# Substitutions in a minibinder against a Providencia tail fiber assembly protein

The surface this binder covers on the Providencia tail fiber assembly protein spans a short strand and neighboring helices, mixing aromatic and aliphatic side chains with acidic ones. The 77-residue binder meets it with its second helix and a long C-terminal loop.

Target sequence: MTYFYSASFNSFYPSELKEDYVEAGTFPDDSVLVDDDVFLEFSQSIEGKIRVAGKNGFPKWANQPAPSKKELIEQAENEKQQRLIEAESHITILERKVKLGMATESDLNRLTEWEMYSVRVADTDTSFAPDVNWSEKPSDHQVQVT

Starting binder: MEEIREAFERLKNATPEQVFDAMYEFAAELLREARERKKAGTKPTPEERRELEEMIRIIRKKYPNVGPIPLPPIDAL

Folding the sequences together gives this model.
Amino acid sequence: MTYFYSASFNSFYPSELKEDYVEAGTFPDDSVLVDDDVFLEFSQSIEGKIRVAGKNGFPKWANQPAPSKKELIEQAENEKQQRLIEAESHITILERKVKLGMATESDLNRLTEWEMYSVRVADTDTSFAPDVNWSEKPSDHQVQVT
Amino acid sequence: MEEIREAFERLKNATPEQVFDAMYEFAAELLREARERKKAGTKPTPEERRELEEMIRIIRKKYPNVGPIPLPPIDAL
């Protein structure tokens, strides 16, 4: 099967569907027929690379762009919220055990650990992302576990 | 819409050897639907739009690096 490539849309259009794209009004004016080798190379996944339009109207590889500072801060804020939600889920159950008189000594220790973690995460400064100093979560291993 | 759902399922379940043919078929069905809606002067219902958006989201996530055979925009349907 042969393909057209459009630099303006950075996309491959099957030649057999050209008339359908034309009828739909979505077949680009800058489309060029490309060799099967071009399609096969630039339709694959290469780690750390993205396909981009070349100045000559053909595809080329480029490095995957690094996130902006704003995007890195947003990612860190999202991580912060996920950590807070996790801590809250633990705290809620442990507090319920305390209220009902069902908490063990281990449960009281875990409650304190999650509360301390929650406060430290809430106070974490994300403005220097990706250099964010995340507090260590309470142990994934239960103390006194057999 | 049934033809589109059938092509979507074939593409979602395609073997590596079948992926390009199934992607072609999915794109062809979407283009056919766009033509029929343009002729009739209709638009997808809100439910149909959500369904189409979800199918496209799933396919793009599952096949991010399989040659990007363009799908018509939802607004062209």
């Amino acid at each position: 099967m042969t393909y057209f490539y459009s630099a303006s849309f950075n996309s491959f259009y099957p030649s057999e569907l050209k008339e359908d794209y034309v009828e739909a009004g979505t077949f680009p004016d800058d489309s060029v027929l490309v060799d099967d080798d071009v399609f096969l190379e630039f339709s694959q996944s290469i780690e750390g690379k993205i396909r981009v339009a070349g100045k000559n109207g053909f595809p080329k590889w480029a490095n995957q762009p690094a996130p902006s500072k704003k995007e890195l801060i947003e990612q860190a804020e999202n991580e912060k919220q996920q950590r807070l939600i996790e801590a809250e889920s633990h705290i809620t159950i442990l507090e319920r055990k305390v209220k009902l008189g069902m908490a063990t000594e281990s449960d009281l220790n875990r409650l304190t650990e999650w509360e301390m973690y929650s406060v430290r995460v809430a106070d974490t400064d994300t403005s220097f992302a990706p250099d964010v100093n995340w507090s260590e979560k309470p142990s994934d291993h239960q103390v006194q576990v057999t | 819409m049934e033809e589109i759902r059938e092509a979507f399922e074939r593409l979602k379940n395609a073997t590596p050897e079948q992926v390009f043919d199934a992607m072609y078929e999915f794109a062809a069905e979407l283009l056919r639907e766009a033509r029929e809606r343009k002729k009739a002067g209709t638009k997808p219902t809100p439910e149909e739009r959500r369904e189409l958006e979800e199918m496209i989201r799933i396919i793009r996530k599952k096949y991010p690096n399989v040659g990007p055979i363009p799908l018509p925009p939802i607004d062209a349907l």

All structures and binding outcomes here are computed, not measured. Each mutant is built on and compared with the reference, the best design so far. Substitutions always refer to the binder.

## p.Leu31His and p.Gly67Asn

Binder Leu31, on helix 2, packs against target Asp20 and Tyr21, while Gly67, in the loop, has no steady contact. Predicted binding is about unaffected by this pair, and the reference stays. His31 keeps both partners, and Asn67 only grazes target Ser11 and Arg51, which may explain the tie.

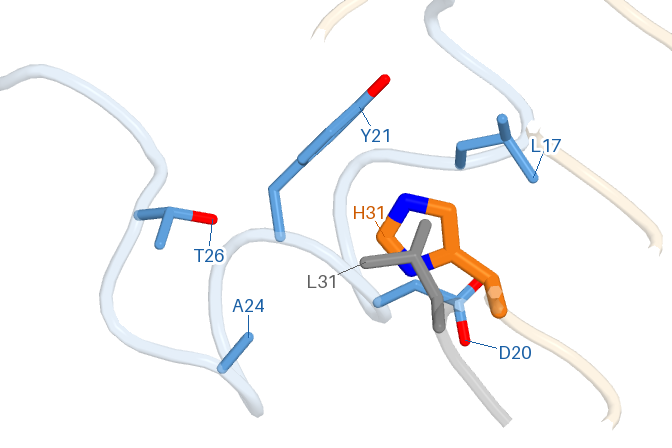
p.Leu31His near target Asp20 and Tyr21, with the old side chain gray, the new one orange and target residues blue. These views use one predicted model apiece and draw its polar contacts as dashes; the discussion ignores those that don't recur across predictions.

## p.Leu31Ala and p.Arg35Gln

Along the helix from Leu31, binder Arg35 forms salt bridges with target Asp20 and Glu23. Versus the reference, this mutant is predicted to bind worse and is dropped. Its placement is too uncertain to assign contacts. Losing hydrophobic bulk and positive charge together is a plausible cause.

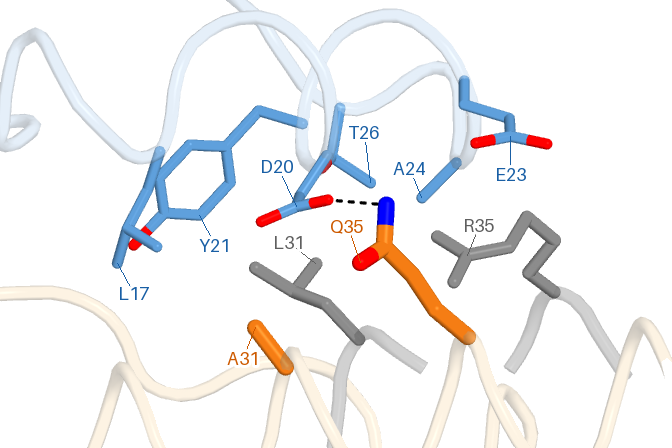
p.Leu31Ala and p.Arg35Gln near target Asp20, Tyr21 and Glu23.

## p.Pro68Gly and p.Pro70Ala

In the binder's loop, Pro68 rests on target Phe12. Pro70 lies against target Ser11, Tyr13 and Tyr21, and its backbone hydrogen-bonds to Tyr21. Computationally, the mutant binds far better and becomes the reference.

Gly68 and Ala70 both form backbone-to-backbone hydrogen bonds with target Phe12, and Ala70 keeps the tyrosine contacts. Binder Gly67 also bonds to the backbone of target Ser43. Proline lacks an amide hydrogen and restricts the chain, so removing both probably lets the loop pair with the target's strand. Their separate shares are unknown.

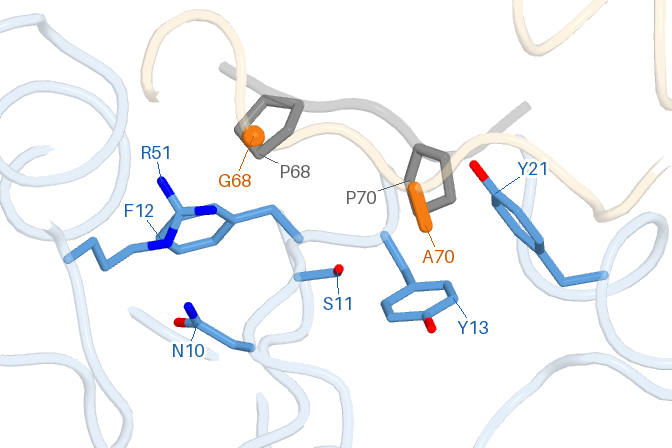
p.Pro68Gly and p.Pro70Ala near target Phe12, Tyr13 and Tyr21.

## p.Lys61Asn and p.Val66Leu

Binder Lys61, on helix 3, only brushes target Glu74 and Asn78, while Val66 packs on target Ser45. Under these substitutions, predicted affinity holds about steady, so neither is kept. Asn61 has no steady partner and Leu66 shifts to target Gln44, apparently an even trade.

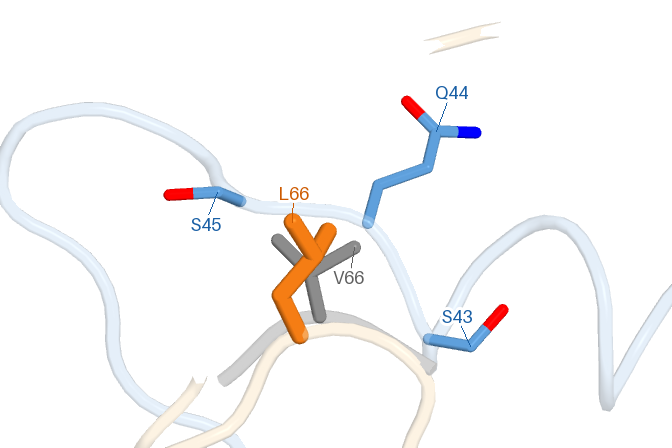
p.Val66Leu near target Gln44 and Ser45.

## p.Arg35Lys and p.Asn65Gln

Binder Arg35 pairs with target Asp20 and leans on Glu23. In the loop, Asn65 packs on target Ile50 and bonds through its backbone to Arg51. The bottom line is improved predicted binding, and both substitutions carry forward.

Lys35 keeps the charge and the Glu23 packing, though no salt bridge in this model. Gln65 stays on target Ile50 and hydrogen-bonds to the backbone of Lys49 and Arg51. Its extra methylene may help the amide reach them, but neither substitution is tested alone.

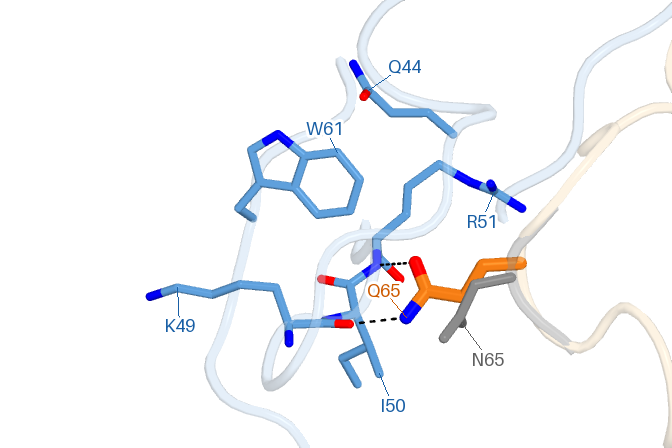
p.Asn65Gln near target Lys49, Ile50 and Arg51.

## p.Phe20Val and p.Ile74Val

Binder Phe20, on helix 2, now lies against target Leu40 and Ser43, while Ile74, in the loop, has no steady contact. With this pair, predicted binding improves, and the mutant becomes the reference.

Val20 packs on target Phe39, and Val74 remains free. Binder Gln65 trades its bond to target Lys49 for bonds to the backbone of Phe42 and Gln44. A smaller residue at position 20 may let the loop settle better, though a contribution from Val74 cannot be excluded.

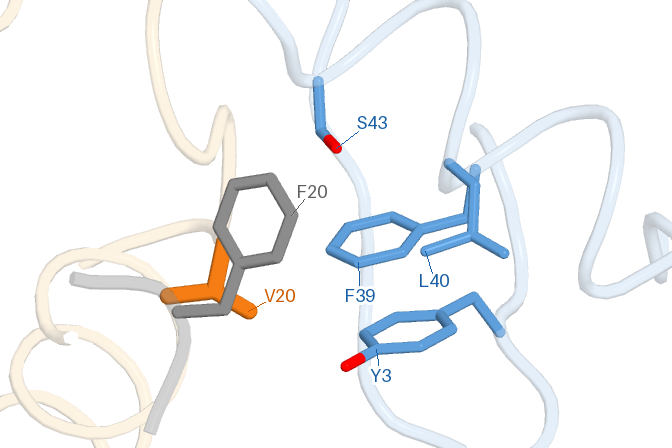
p.Phe20Val near target Phe39, Leu40 and Ser43.

## p.Glu29Ala and p.Leu77Phe

Neither Glu29, on helix 2, nor the binder's terminal Leu77 steadily touches the target. Versus the reference, the mutant is expected to bind about equally well and is not kept. Both new residues also stay clear of the target. Binder Lys35 loses a salt bridge and Gln65 loses hydrogen bonds, so such losses do not always signal weaker predicted binding.

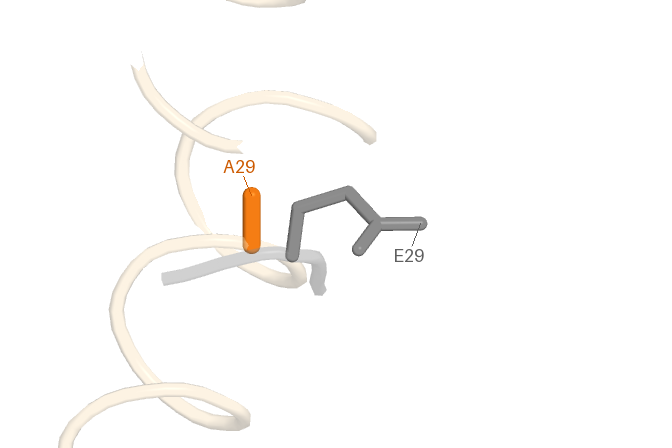
p.Glu29Ala, with no target residue close enough to be drawn.

## p.Ala28Val and p.Leu31His

On helix 2, binder Ala28 and Leu31 both pack on target Leu17, with Leu31 also covering Asp20 and Tyr21. Computationally, this mutant compares unfavorably, and the reference stays.

Val28 still meets target Leu17, but His31 does not, and binder Lys35 and Lys38 lose their hold on target Glu23. Histidine was tolerated earlier, so the cost may come from valine's bulk or from a Leu17 contact that the starting Leu31 did not make.

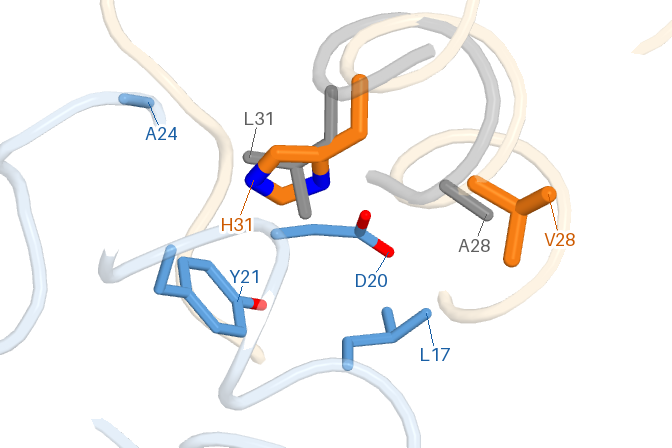
p.Ala28Val and p.Leu31His near target Leu17, Asp20 and Tyr21.

## p.Val20Ala and p.Tyr24Asp

Binder Val20 touches target Phe39. One helical turn away, Tyr24 covers target Met1, Pro14 and Leu17 and hydrogen-bonds to Glu16. Under these substitutions, predicted affinity falls sharply, and the mutant is dropped.

Ala20 still reaches target Phe39, whereas Asp24 gives up all of tyrosine's partners and contacts target Tyr3 instead. The likeliest cause is that a short acid cannot cover this hydrophobic patch and sits poorly near target Glu16.

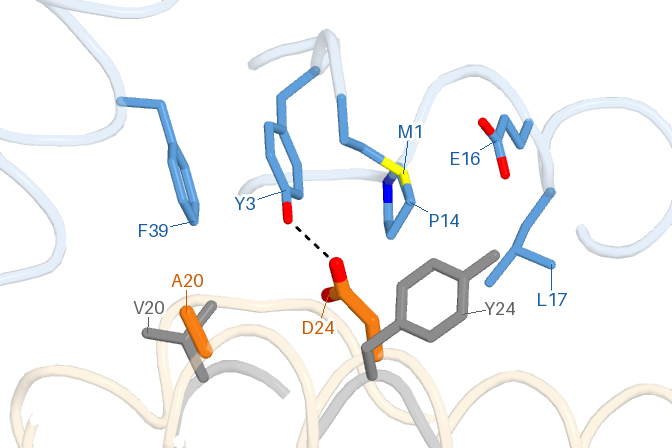
p.Val20Ala and p.Tyr24Asp near target Tyr3, Pro14, Glu16, Leu17 and Phe39.

## p.Ala28Ile and p.Gly68Leu

Binder Ala28 sits on target Leu17, and Gly68 pairs with the backbone of target Phe12. The predicted bottom line is poorer binding, so the reference stays. Both contacts survive, but binder Gln65 loses hydrogen bonds to target Phe42, Gln44 and Arg51. Added bulk at either site may shift the loop.

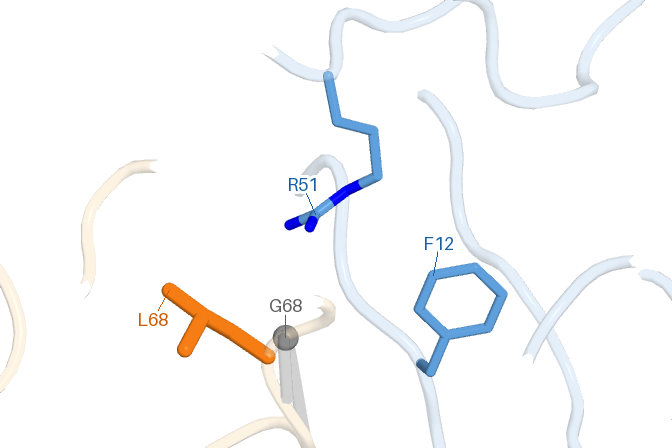
p.Gly68Leu near target Phe12 and Arg51.

## p.Leu31His and p.Gly68Trp

These substitutions replace binder Leu31, on target Leu17, Asp20 and Tyr21, and Gly68, bonded to target Phe12. Predicted binding suffers greatly, and neither is kept.

His31 again misses target Leu17. Trp68 keeps the backbone bond and adds packing on target Ser43, while binder Gln65 loses its bond to target Phe42. The indole may crowd the loop, although histidine could share the cost.

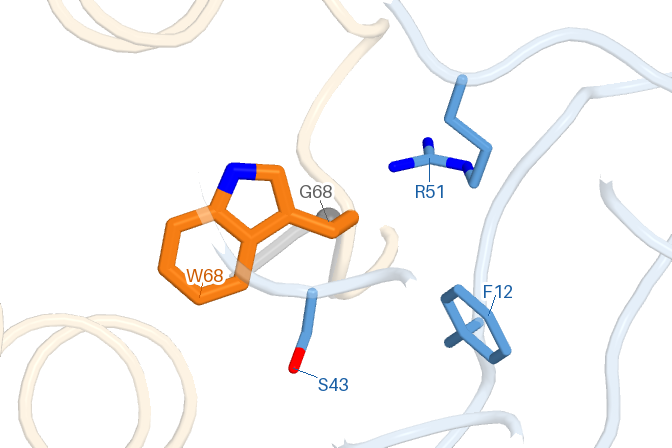
p.Gly68Trp near target Phe12, Ser43 and Arg51.

## p.Leu31Val and p.Gly67Leu

Binder Leu31 spans target Leu17, Asp20 and Tyr21, and Gly67 bonds to the backbone of target Ser43. Versus the reference, the mutant is predicted to bind far worse and is dropped.

The shorter Val31 misses target Leu17. Leu67 loses the backbone bond and only skims target Phe39, Ser43 and Arg51, while binder Gln65 loses its side-chain hydrogen bonds. Asparagine was tolerated at 67 in the starting loop, so glycine may matter only once the loop lies against the target's backbone.

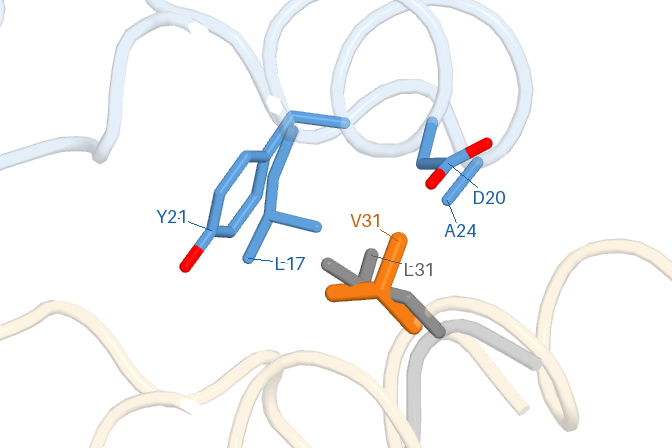
p.Leu31Val near target Leu17, Asp20 and Tyr21.

## p.Leu31Phe and p.Gly68Pro

Binder Leu31, on target Leu17, Asp20 and Tyr21, becomes aromatic, and Gly68, paired with target Phe12, reverts to proline. Computationally, the mutant binds less well, and the reference stays.

Phe31 keeps leucine's partners, though binder Ala28 comes off target Leu17. Pro68 loses the Phe12 bond and just brushes target Ser11, consistent with a need for an amide hydrogen here.

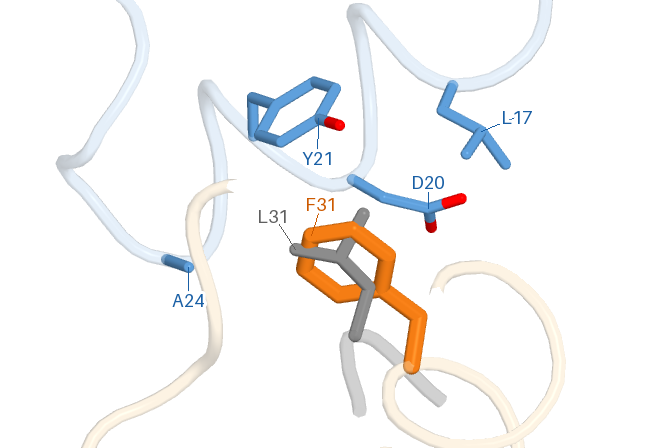
p.Leu31Phe near target Leu17, Asp20 and Tyr21.

## p.Leu31Asn and p.Ala70Val

Binder Leu31 and Ala70 both touch target Tyr21, and Ala70 also packs on Tyr13 and bonds to Phe12. Under these substitutions, predicted affinity drops steeply, and neither is kept. No reliable binding arrangement emerges, so contacts cannot explain the result. A polar residue at 31 or a branched one at 70 could be responsible.

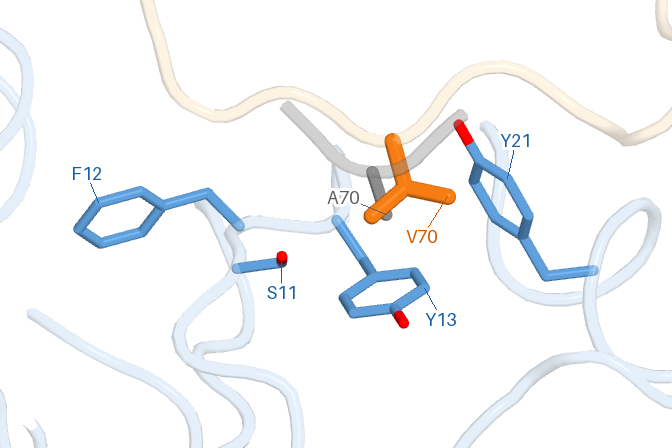
p.Ala70Val near target Phe12, Tyr13 and Tyr21.

## p.Tyr24His and p.Ala28Gly

Binder Tyr24 covers target Met1, Pro14 and Leu17 and bonds to Glu16, while Ala28 adds packing on Leu17. The bottom line is poorer predicted binding, and the mutant is dropped.

His24 retains tyrosine's partners, but Gly28 hardly reaches target Leu17. The smaller, more polar ring may pack less well, and glycine both removes a methyl group and tends to destabilize helices.

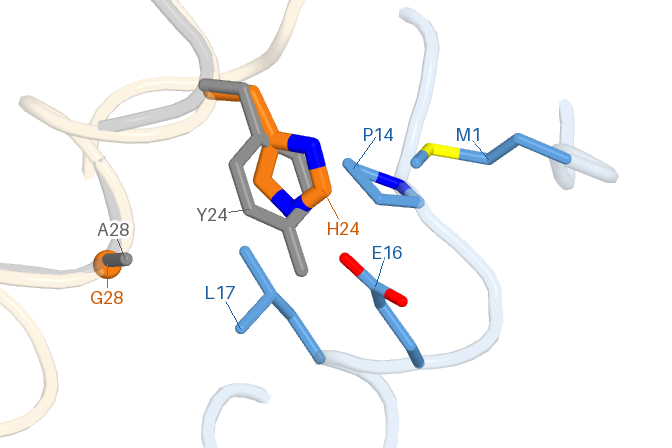
p.Tyr24His and p.Ala28Gly near target Met1, Pro14, Glu16 and Leu17.

## p.Gln65Asn and p.Pro72Glu

Binder Gln65 hydrogen-bonds to the backbone of target Phe42, Gln44 and Arg51 and packs on Ile50, Arg51 and Trp61. Further along the loop, Pro72 grazes target Thr26. With this pair, predicted binding suffers, and the reference stays.

Asn65 bonds to target Lys49 and Arg51 but no longer to Phe42 or Gln44. Glu72 packs on target Phe9 and Thr26 and bonds to Tyr13. These gains apparently do not offset the shorter amide, the loss of proline's rigidity, or both.

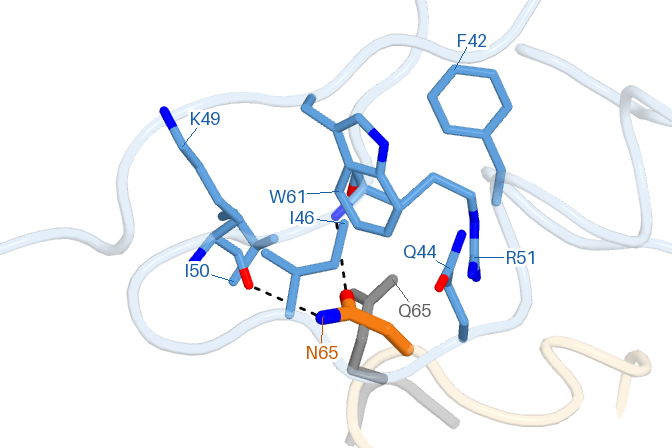
p.Gln65Asn near target Phe42, Gln44, Lys49 and Arg51.

## The resulting design

The best design carries p.Phe20Val, p.Arg35Lys, p.Asn65Gln, p.Pro68Gly, p.Pro70Ala and p.Ile74Val. It is predicted to bind far better than the start, with a confidently modelled interface.

Final binder: MEEIREAFERLKNATPEQVVDAMYEFAAELLREAKERKKAGTKPTPEERRELEEMIRIIRKKYPQVGGIALPPVDAL

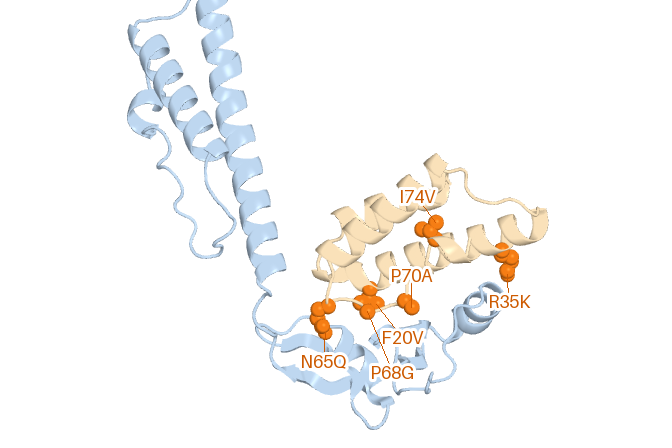
The whole final complex, with the target pale blue, the binder pale orange and side chains that differ from the start as orange spheres.

## What this target wants

Because the substitutions come in pairs, preferences at single positions are inferences. Above all, the predictions favor a binder loop that can hydrogen-bond to the target's backbone: glycine at 67 and 68 against target Ser43 and Phe12, and alanine at 70 against Phe12, Tyr13 and Tyr21. Binder Ile69 packs on target Tyr3, Pro14 and Phe39, and glutamine at 65 reaches the backbone of target Phe42, Gln44 and Arg51.

On helix 2, they favor valine at 20 against target Phe39, and tyrosine at 24, alanine at 28 and leucine at 31 around target Leu17. Lysines at 35 and 38 suit the acidic edge formed by target Asp20 and Glu23.

The predictions argue against proline at binder positions 68 and 70, bulky residues at 67 and 68 in the paired loop, an acid at 24, resizing Ala28 and shortening Leu31.